User: The surface to be covered is a largely helical face of the Enterocin A immunity protein from Clostridium. The binder is an antibody Fv, numbered sequentially along each chain.

The target sequence: MDNNNVSINMKTIEKIINELKEIQNLTPEDAVKYRVNNLIEILAEVTNFNSEESIEDIIYLKMKEAMSKNPDLHVKLYMLYRGLNDGKISKEEAKEMYQNYVQMYPFDSMIY

The starting binder: VH: QVQLVQSGAEVKKPGSSVKVSCKASGGSFNNKAVSWVRQAPGQGLEWMGGILPVFRFTNYAQKFQGRVTITADESSAYMELSSLRSEDTAVYYCATGIGLGFRSALKYWGQGTLVTVSS VL: DIQMTQSPSTLSASVGDRVTITCRASQNVDNYLAWYQQKPGKAPNLLIYKASTLLTGVPSRFSGSGSGTEFTLTISSLQPDDLATYYCQQSLQLSTFGQGTKVEVK

Predicted structure:
């Protein structure tokens, strides 16, 4: 099933935001303000869909959890964390590597 | 690691204004929404308003409309409250959202700024 | 404005008890509901967002549920460190906080 996405540049998004600001300024009506706020939130989600916790924090906390649950994952995440903090790994690379490591070394495995 | 550092405590007279600053110590809010929340002594949390820095779009709680002005750049935010009254005595917090919009939850909080309004 | 009403206002419970705090919205807020913990003299800490999503690093004994107008924060086994005031917050429209619930550990 095809994905029905389009590309819109940031200048067009900014133009839409400016029109929404003008509408909000023209009226004190709460119903209009509610609709403007809803449109702003839709645009905020569209323009930065990957709003999430800092990748550094995510790696650090998962690394600590992995220490007892999957030591192989812990080692991979420790090296990733150091590389990211030392500037040897970009944030984009770190996100990709993190996903791969968590997939390779899941916590759901039972070890007896 | 994002730390939010706020300006120091203020003592103000009724009728004056106060401007509280909030700085992201890492150099950027990373385009996250910035909110201002206050807490009067012994009372609960009260959202005052916020700004979306990417869009320079502000929202204010109805109670503060007309008295509050919120501004921001990529690393600093400011909240100015005018026509101060004794009931405006509170700790004022800045906080950043998980995401870009006002609907995101507030993950990072400043240390708070005590504003005391007294004669 | 959307009003948020928490109950109870204060509760006392023993270590190990299951604790439940409820938050009711005056109108539908979908899942734009967050829970915060605040200890005396400190800024609030986010626990749960989007009604049920646990923030990374928050202990798994905390959980959130609900949607629309009724929401619940649950502490499955109360610990001494959980002495605090808890707030819900809707963020669908011009954000509002509940009045808070003070949790005291016996």
């Amino acid at each position: 099933m095809d994905n029905n996405n389009v590309s819109i540049n940031m200048k067009t998004i900014e133009k839409i935001i400016n029109e929404l600001k003008e509408i909000q300024n023209l009226t004190p009506e709460d119903a209009v303000k509610y609709r403007v706020n809803n449109l702003i939130e839709i645009l905020a989600e569209v323009t930065n869909f990957n709003s999430e916790e800092s990748i550094e924090d995510i790696i650090y906390l998962k690394m600590k959890e992995a220490m007892s649950k999957n030591p192989d994952l812990h080692v991979k995440l420790y090296m990733l964390y150091r590389g990211l903090n030392d500037g040897k790994i970009s944030k984009e690379e770190a996100k990709e590597m993190y996903q791969n490591y968590v997939q390779m070394y899941p916590f759901d495995s039972m070890i007896y | 690691q994002v730390q939010l550092v706020q300006s120091g405590a203020e003592v103000k007279k009724p009728g004056s204004s106060v401007k509280v600053s909030c700085k992201a110590s890492g150099g950027s809010f990373n385009n996250k929404a910035v909110s201002w929340v206050r807490q009067a002594p012994g009372q609960g949390l009260e959202w005052m308003g916020g700004i979306l820095p990417v869009f320079r779009f502000t929202n204010y709680a109805q109670k503060f409309q007309g008295r509050v002005t919120i501004t921001a750049d990529e690393s600093s935010a400011y909240m100015e409250l005018s026509s101060l009254r004794s009931e405006d005595t509170a700790v004022y917090y800045c906080a950043t959202g998980i995401g870009l919009g006002f609907r995101s939850a507030l993950k990072y909080w400043g240390q708070g700024t005590l504003v005391t309004v007294s004669s | 404005d959307i009003q948020m009403t928490q109950s109870p206002s204060t509760l006392s419970a023993s270590v190990g008890d299951r604790v439940t705090i409820t938050c009711r919205a005056s109108q539908n807020v979908d899942n734009y509901l967050a829970w915060y913990q605040q200890k005396p003299g400190k800024a609030p800490n986010l626990l749960i967002y989007k009604a049920s999503t646990l923030l990374t690093g928050v202990p798994s004994r905390f959980s959130g549920s609900g949607s629309g107008t009724e929401f619940t924060l649950t502490i499955s086994s109360l610990q001494p460190d959980d002495l605090a005031t808890y707030y819900c917050q809707q963020s669908l429209q011009l954000s509002t906080f509940g009045q808070g619930t003070k949790v005291e550990v016996k």

Where do the answers about it come from?

Model: Every structure and every change in binding is a computed prediction, unconfirmed by measurement. Each trial modifies the running best and is compared with it.

User: Heavy Leu52 to Val: good idea or bad idea for binding?

Model: Neither, really. Predicted binding holds steady. This CDR-H2 substitution shortens a hydrophobic side chain, but the antibody has no reliable placement on the target before or after, so there are no contacts to interpret. The starting design remains the running best.

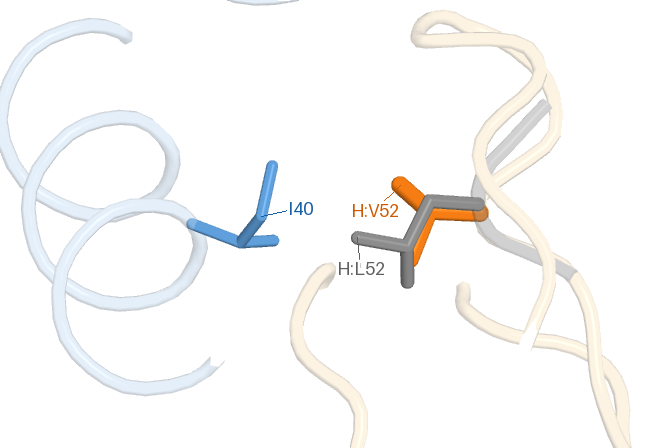
Heavy Leu52 to Val with target Ile40, showing the old side chain in gray, the new in orange and the target in blue. Throughout, dashed lines are the polar contacts of just the one model drawn; the text follows the consensus of the predictions, so the two can differ.

User: Does light Gln93 to Phe improve complementarity at the interface?

Model: Yes, predicted binding improves. The antibody now settles into a defined position, with this CDR-L3 ring against target Lys33, Tyr34 and Asn37. An aromatic ring and a lysine's hydrocarbon stem probably suit phenylalanine better than flexible, polar glutamine. This becomes the running best.

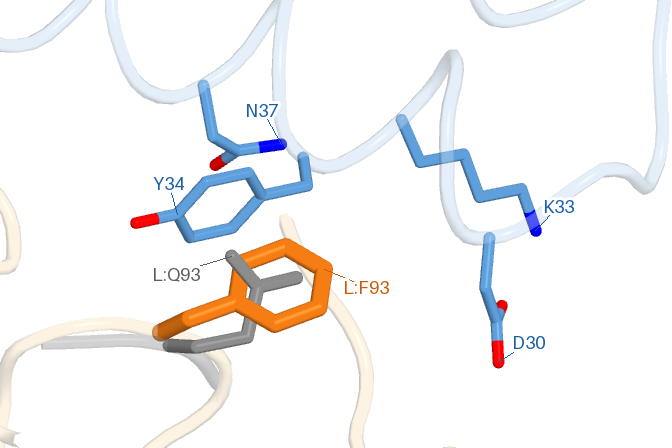
Light Gln93 to Phe with target Asp30, Lys33, Tyr34 and Asn37.

User: Is binding lower or higher after heavy Asn59 to Gln together with light Thr56 to Ser?

Model: Lower, by prediction. Heavy Asn59 in CDR-H2 hydrogen-bonds to target Asn37, whereas the longer glutamine only grazes it. The antibody shifts, and the backbone of light Leu92 picks up a hydrogen bond to that same asparagine. Light position 56 in CDR-L2 has no lasting contact either way, which makes the heavy substitution the likelier cause, though the pairing leaves that open. Neither is kept.

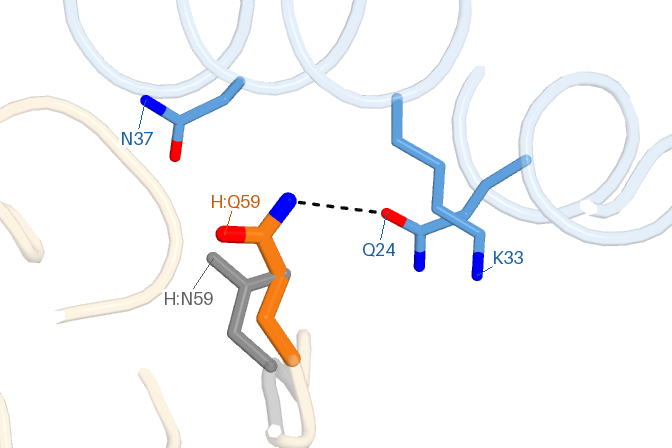
Heavy Asn59 to Gln with target Gln24, Lys33 and Asn37.

User: Heavy Tyr108 to Lys: good idea or bad?

Model: Neither; modelled binding stays about level. The antibody moves, but neither side chain at this CDR-H3 position consistently reaches the target, which may be why trading a ring for a charge matters so little. Tyrosine stays.

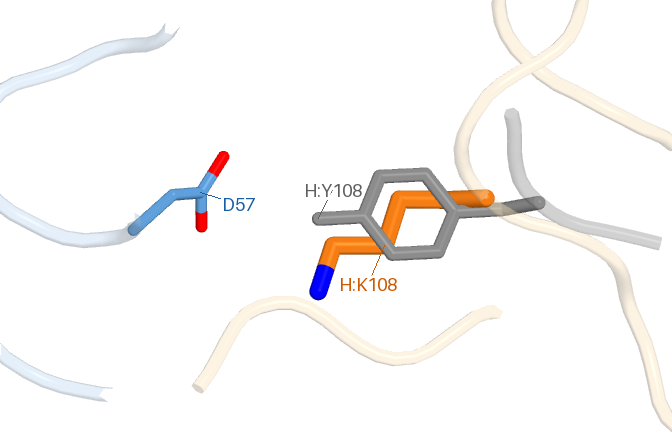
Heavy Tyr108 to Lys with target Asp57.

User: Does heavy Phe57 to Leu make for a better fit?

Model: No, predicted binding worsens sharply. The CDR-H2 phenylalanine rests against target Lys21, Gln24, Val36 and Ile40, and with leucine the complex has no dependable arrangement. Hydrophobicity alone seems insufficient: a broad, flat ring may be needed to span this patch. Phenylalanine is retained.

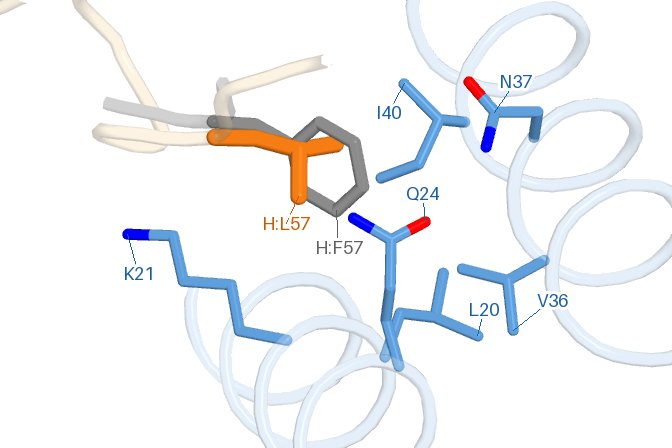
Heavy Phe57 to Leu, overlaid on the earlier pose, with target Leu20, Lys21, Gln24, Val36, Asn37 and Ile40.

User: Is binding lower or higher after heavy Ile98 to Arg?

Model: Neither; it is computed to be essentially the same. This CDR-H3 isoleucine has no persistent contact here. Arginine brushes target Glu52 as the antibody repositions, but opposite charges meeting so loosely probably contribute little. The running best is unchanged.

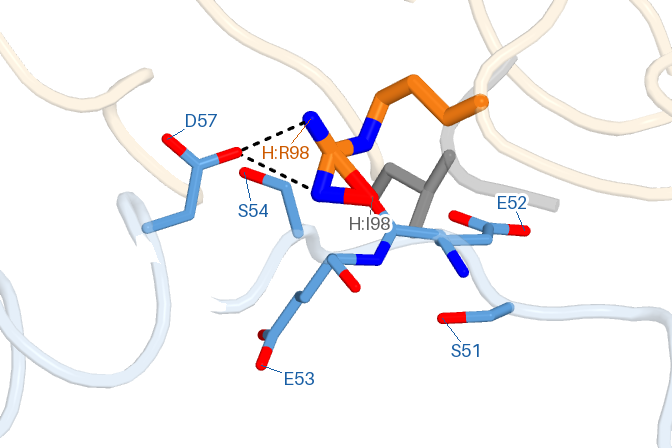
Heavy Ile98 to Arg with target Ser51, Glu52, Glu53, Ser54 and Asp57.

User: Heavy Lys107 to Arg plus light Phe93 to Glu: good idea or bad?

Model: Bad idea; predicted binding drops steeply, and the placement becomes uncertain. Heavy Lys107 in CDR-H3 has no stable contact to lose, and arginine preserves its charge. Light Phe93, however, gives up the ring that lies on target Lys33, Tyr34 and Asn37. That is the more plausible cause, although the substitutions are not separated. Both are discarded.

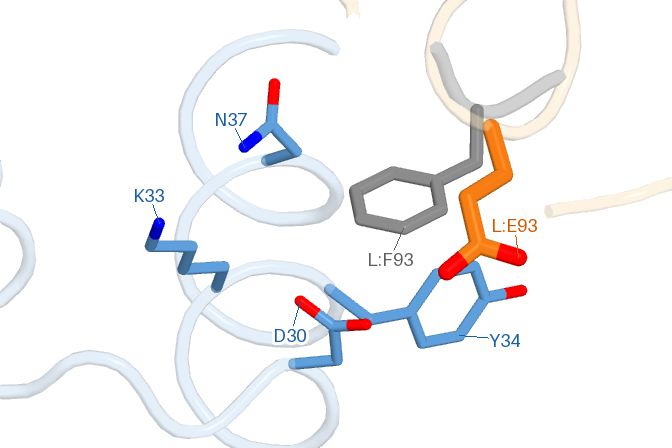
Light Phe93 to Glu, overlaid on the earlier pose, with target Asp30, Lys33, Tyr34 and Asn37.

User: Does heavy Asn59 to Asp improve complementarity?

Model: No, modelled binding is far worse, and no trustworthy pose remains. Aspartate is about the size of asparagine, but it is charged and cannot donate a hydrogen bond to target Asn37. Taken with the glutamine variant, this suggests the site favors a neutral amide of just the original length. Asparagine stays.

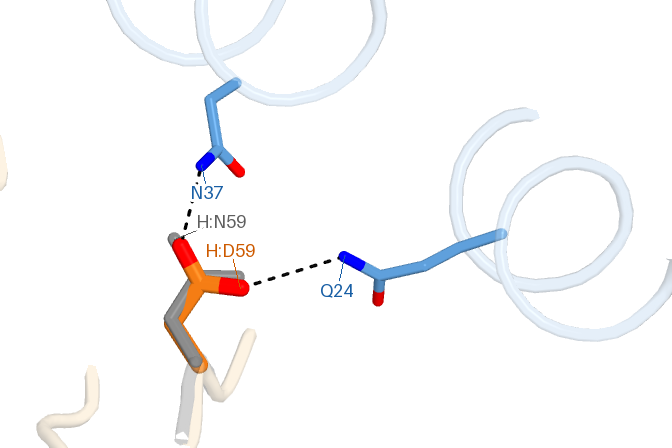
Heavy Asn59 to Asp with target Gln24 and Asn37.

User: Is binding lower or higher after heavy Leu100 to Trp?

Model: Essentially the same, in the prediction. The CDR-H3 leucine lies against target Asn48. Tryptophan instead reaches target Ile17, Leu43 and Ala44 and hydrogen-bonds to Thr47. Meanwhile heavy Phe55 leaves target Leu43 and Ala44 for Met10 and Glu14. The large ring appears to take over its neighbor's place, so gains and losses may cancel. It is not carried forward.

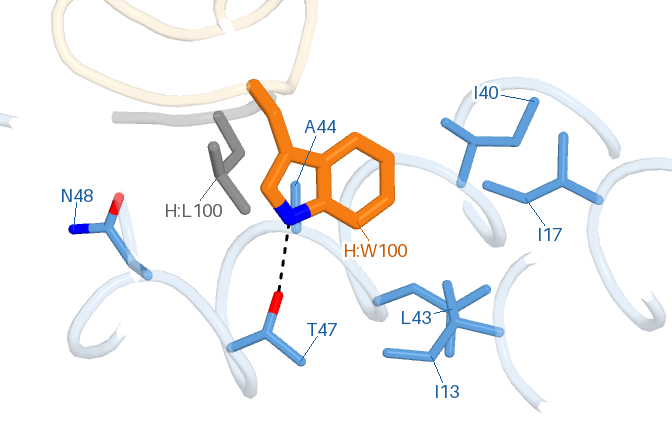
Heavy Leu100 to Trp with target Ile13, Ile17, Ile40, Leu43, Ala44, Thr47 and Asn48.

User: Heavy Val54 to Ile with heavy Arg56 to Asp: good idea or bad?

Model: Good idea; predicted affinity rises. Both are in CDR-H2. Valine makes no regular contact, while the longer isoleucine reaches target Met10 and Thr47. Heavy position 56 keeps its backbone hydrogen bond to target Lys21, but now puts a negative charge near that lysine in place of a positive one. Packing, charge or both could be responsible. The pair joins the running best.

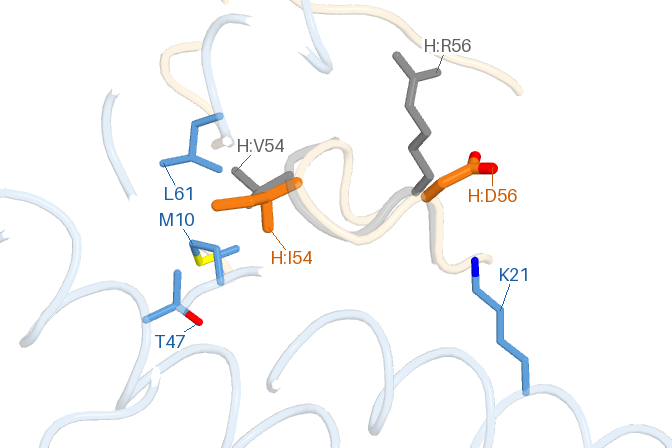
Heavy Val54 to Ile and Arg56 to Asp, with the old binder overlaid on the new pose, beside target Met10, Lys21, Thr47 and Leu61.

User: Do heavy Arg103 to Thr and light Phe93 to Gln together improve the fit?

Model: No, computed binding is much weaker, and the antibody loses its defined placement. Heavy Arg103 in CDR-H3 hydrogen-bonds to target Asn38, lies along Glu41 and forms a backbone hydrogen bond with it; threonine has far less reach. The light substitution removes the ring from target Lys33, Tyr34 and Asn37, restoring the glutamine that did worse earlier. That alone might explain the loss, so the arginine's share is unknown. Neither is adopted.

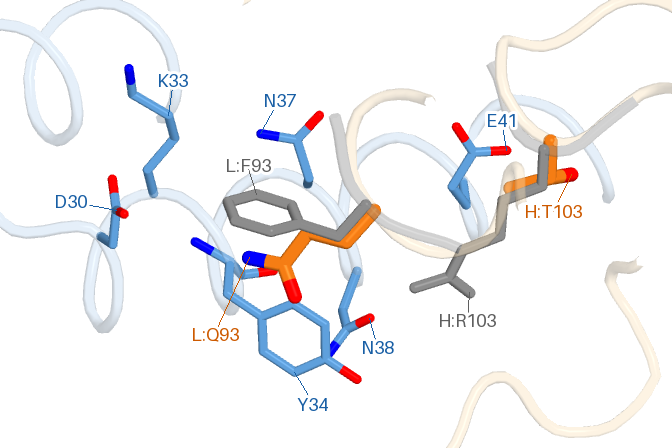
Heavy Arg103 to Thr and light Phe93 to Gln, overlaid on the earlier pose, with target Asp30, Lys33, Tyr34, Asn37, Asn38 and Glu41.

User: Is binding lower or higher after heavy Gly27 to Pro?

Model: Neither; the prediction hardly changes. Proline restricts the backbone, but this CDR-H1 position does not engage the target with either residue, so stiffening it apparently offers little. Glycine remains.

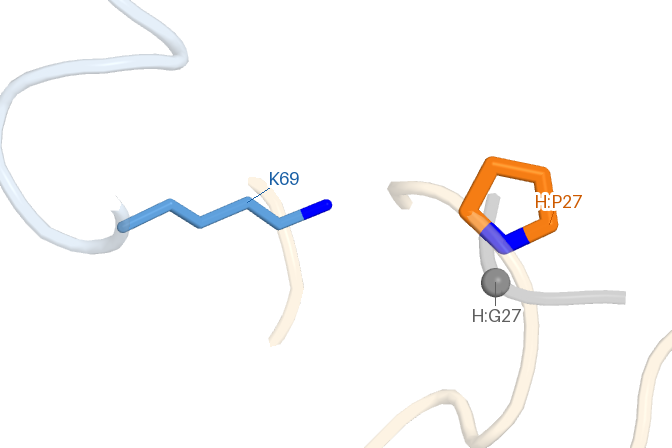
Heavy Gly27 to Pro with target Lys69.

User: Heavy Leu100 to Thr: good idea or bad?

Model: Good idea; modelled affinity goes up. In the running best, leucine contacts target Ala44, Thr47 and Asn48. Threonine stays against Asn48 and adds a hydrogen bond to target Glu45 as the antibody shifts. A small hydroxyl-bearing residue may suit this polar stretch, where the bulk of tryptophan brings no net gain. Threonine is carried forward.

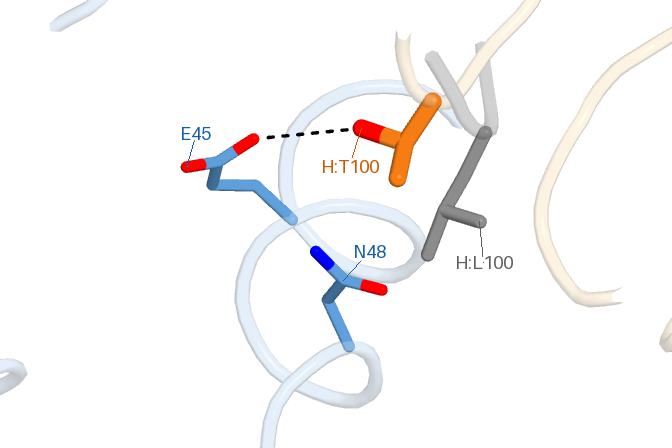
Heavy Leu100 to Thr, with the old binder overlaid on the new pose, beside target Glu45 and Asn48.

User: Does light Lys50 to Tyr improve complementarity?

Model: Yes, predicted binding improves. The CDR-L2 lysine gives up a salt bridge with target Glu65, and tyrosine lies against target Lys64 and Glu65 instead. Elsewhere, heavy Ile98 meets target Leu61, light Asp30 forms a salt bridge with target Lys69, and light Asn31 hydrogen-bonds to the backbone of target Glu65. The ring seems to seat the antibody more closely along this helix, outweighing the lost charge pair. This is the new running best.

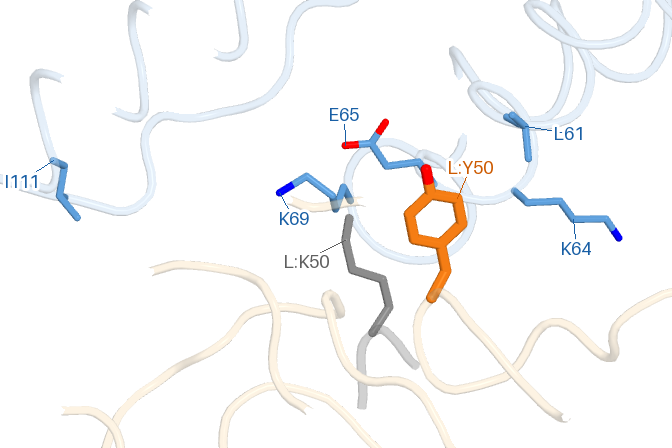
Light Lys50 to Tyr with target Leu61, Lys64, Glu65, Lys69 and Ile111.

User: Is binding lower or higher after heavy Lys32 to Arg?

Model: Neither; expected binding is about the same. The CDR-H1 lysine only skims target Glu53, and arginine holds no contact, so there seems little at stake. Lysine stays.

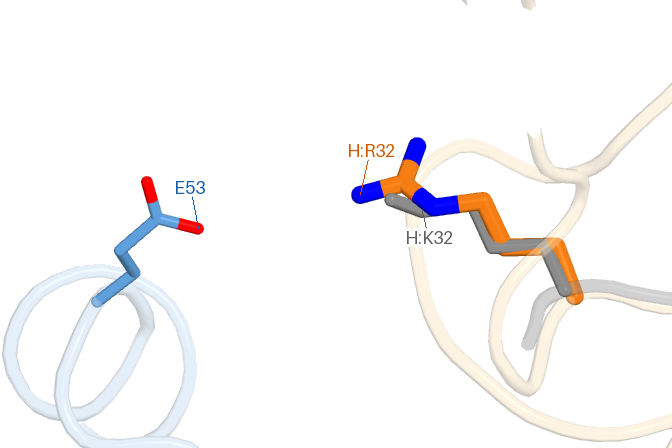
Heavy Lys32 to Arg with target Glu53.

User: Which design is best overall?

Model: The one combining heavy Val54 to Ile, Arg56 to Asp and Leu100 to Thr with light Lys50 to Tyr and Gln93 to Phe. It is predicted to bind far better than the start, with a confidently modelled interface.

Its sequence: VH: QVQLVQSGAEVKKPGSSVKVSCKASGGSFNNKAVSWVRQAPGQGLEWMGGILPIFDFTNYAQKFQGRVTITADESSAYMELSSLRSEDTAVYYCATGIGTGFRSALKYWGQGTLVTVSS VL: DIQMTQSPSTLSASVGDRVTITCRASQNVDNYLAWYQQKPGKAPNLLIYYASTLLTGVPSRFSGSGSGTEFTLTISSLQPDDLATYYCQQSLFLSTFGQGTKVEVK

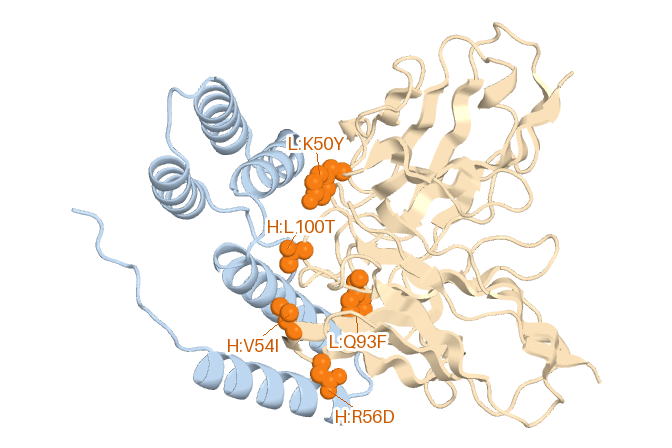
The final complex, with the target pale blue, the binder pale orange and side chains that differ from the start as orange spheres.

User: What does this target want from a binder?

Model: The predictions favor aromatic rings on its helices: light Phe93 against target Asp30, Lys33, Tyr34 and Asn37; heavy Phe57 against target Lys21, Gln24, Val36 and Ile40; and light Tyr50 against target Lys64 and Glu65. Heavy Phe55, never substituted, covers target Ile17, Leu43 and Ala44.

They also favor short, neutral polar residues. In the final model, heavy Asn59 hydrogen-bonds to target Gln24 and Asn37, and heavy Thr100 now does so to target Asn48. Heavy Ile54 and Asp56 are supported as a pair, the first packing against target Thr47 and the second forming a salt bridge with target Lys21. Heavy Arg103 engages target Asn38 and Glu41, though it is never varied alone.

The predictions argue against removing the ring at heavy 57 or light 93, and against a negative charge or, less certainly, a longer amide at heavy 59. Extra bulk at heavy 100 offers no advantage, nor do the substitutions tried alone at positions with little or no target contact.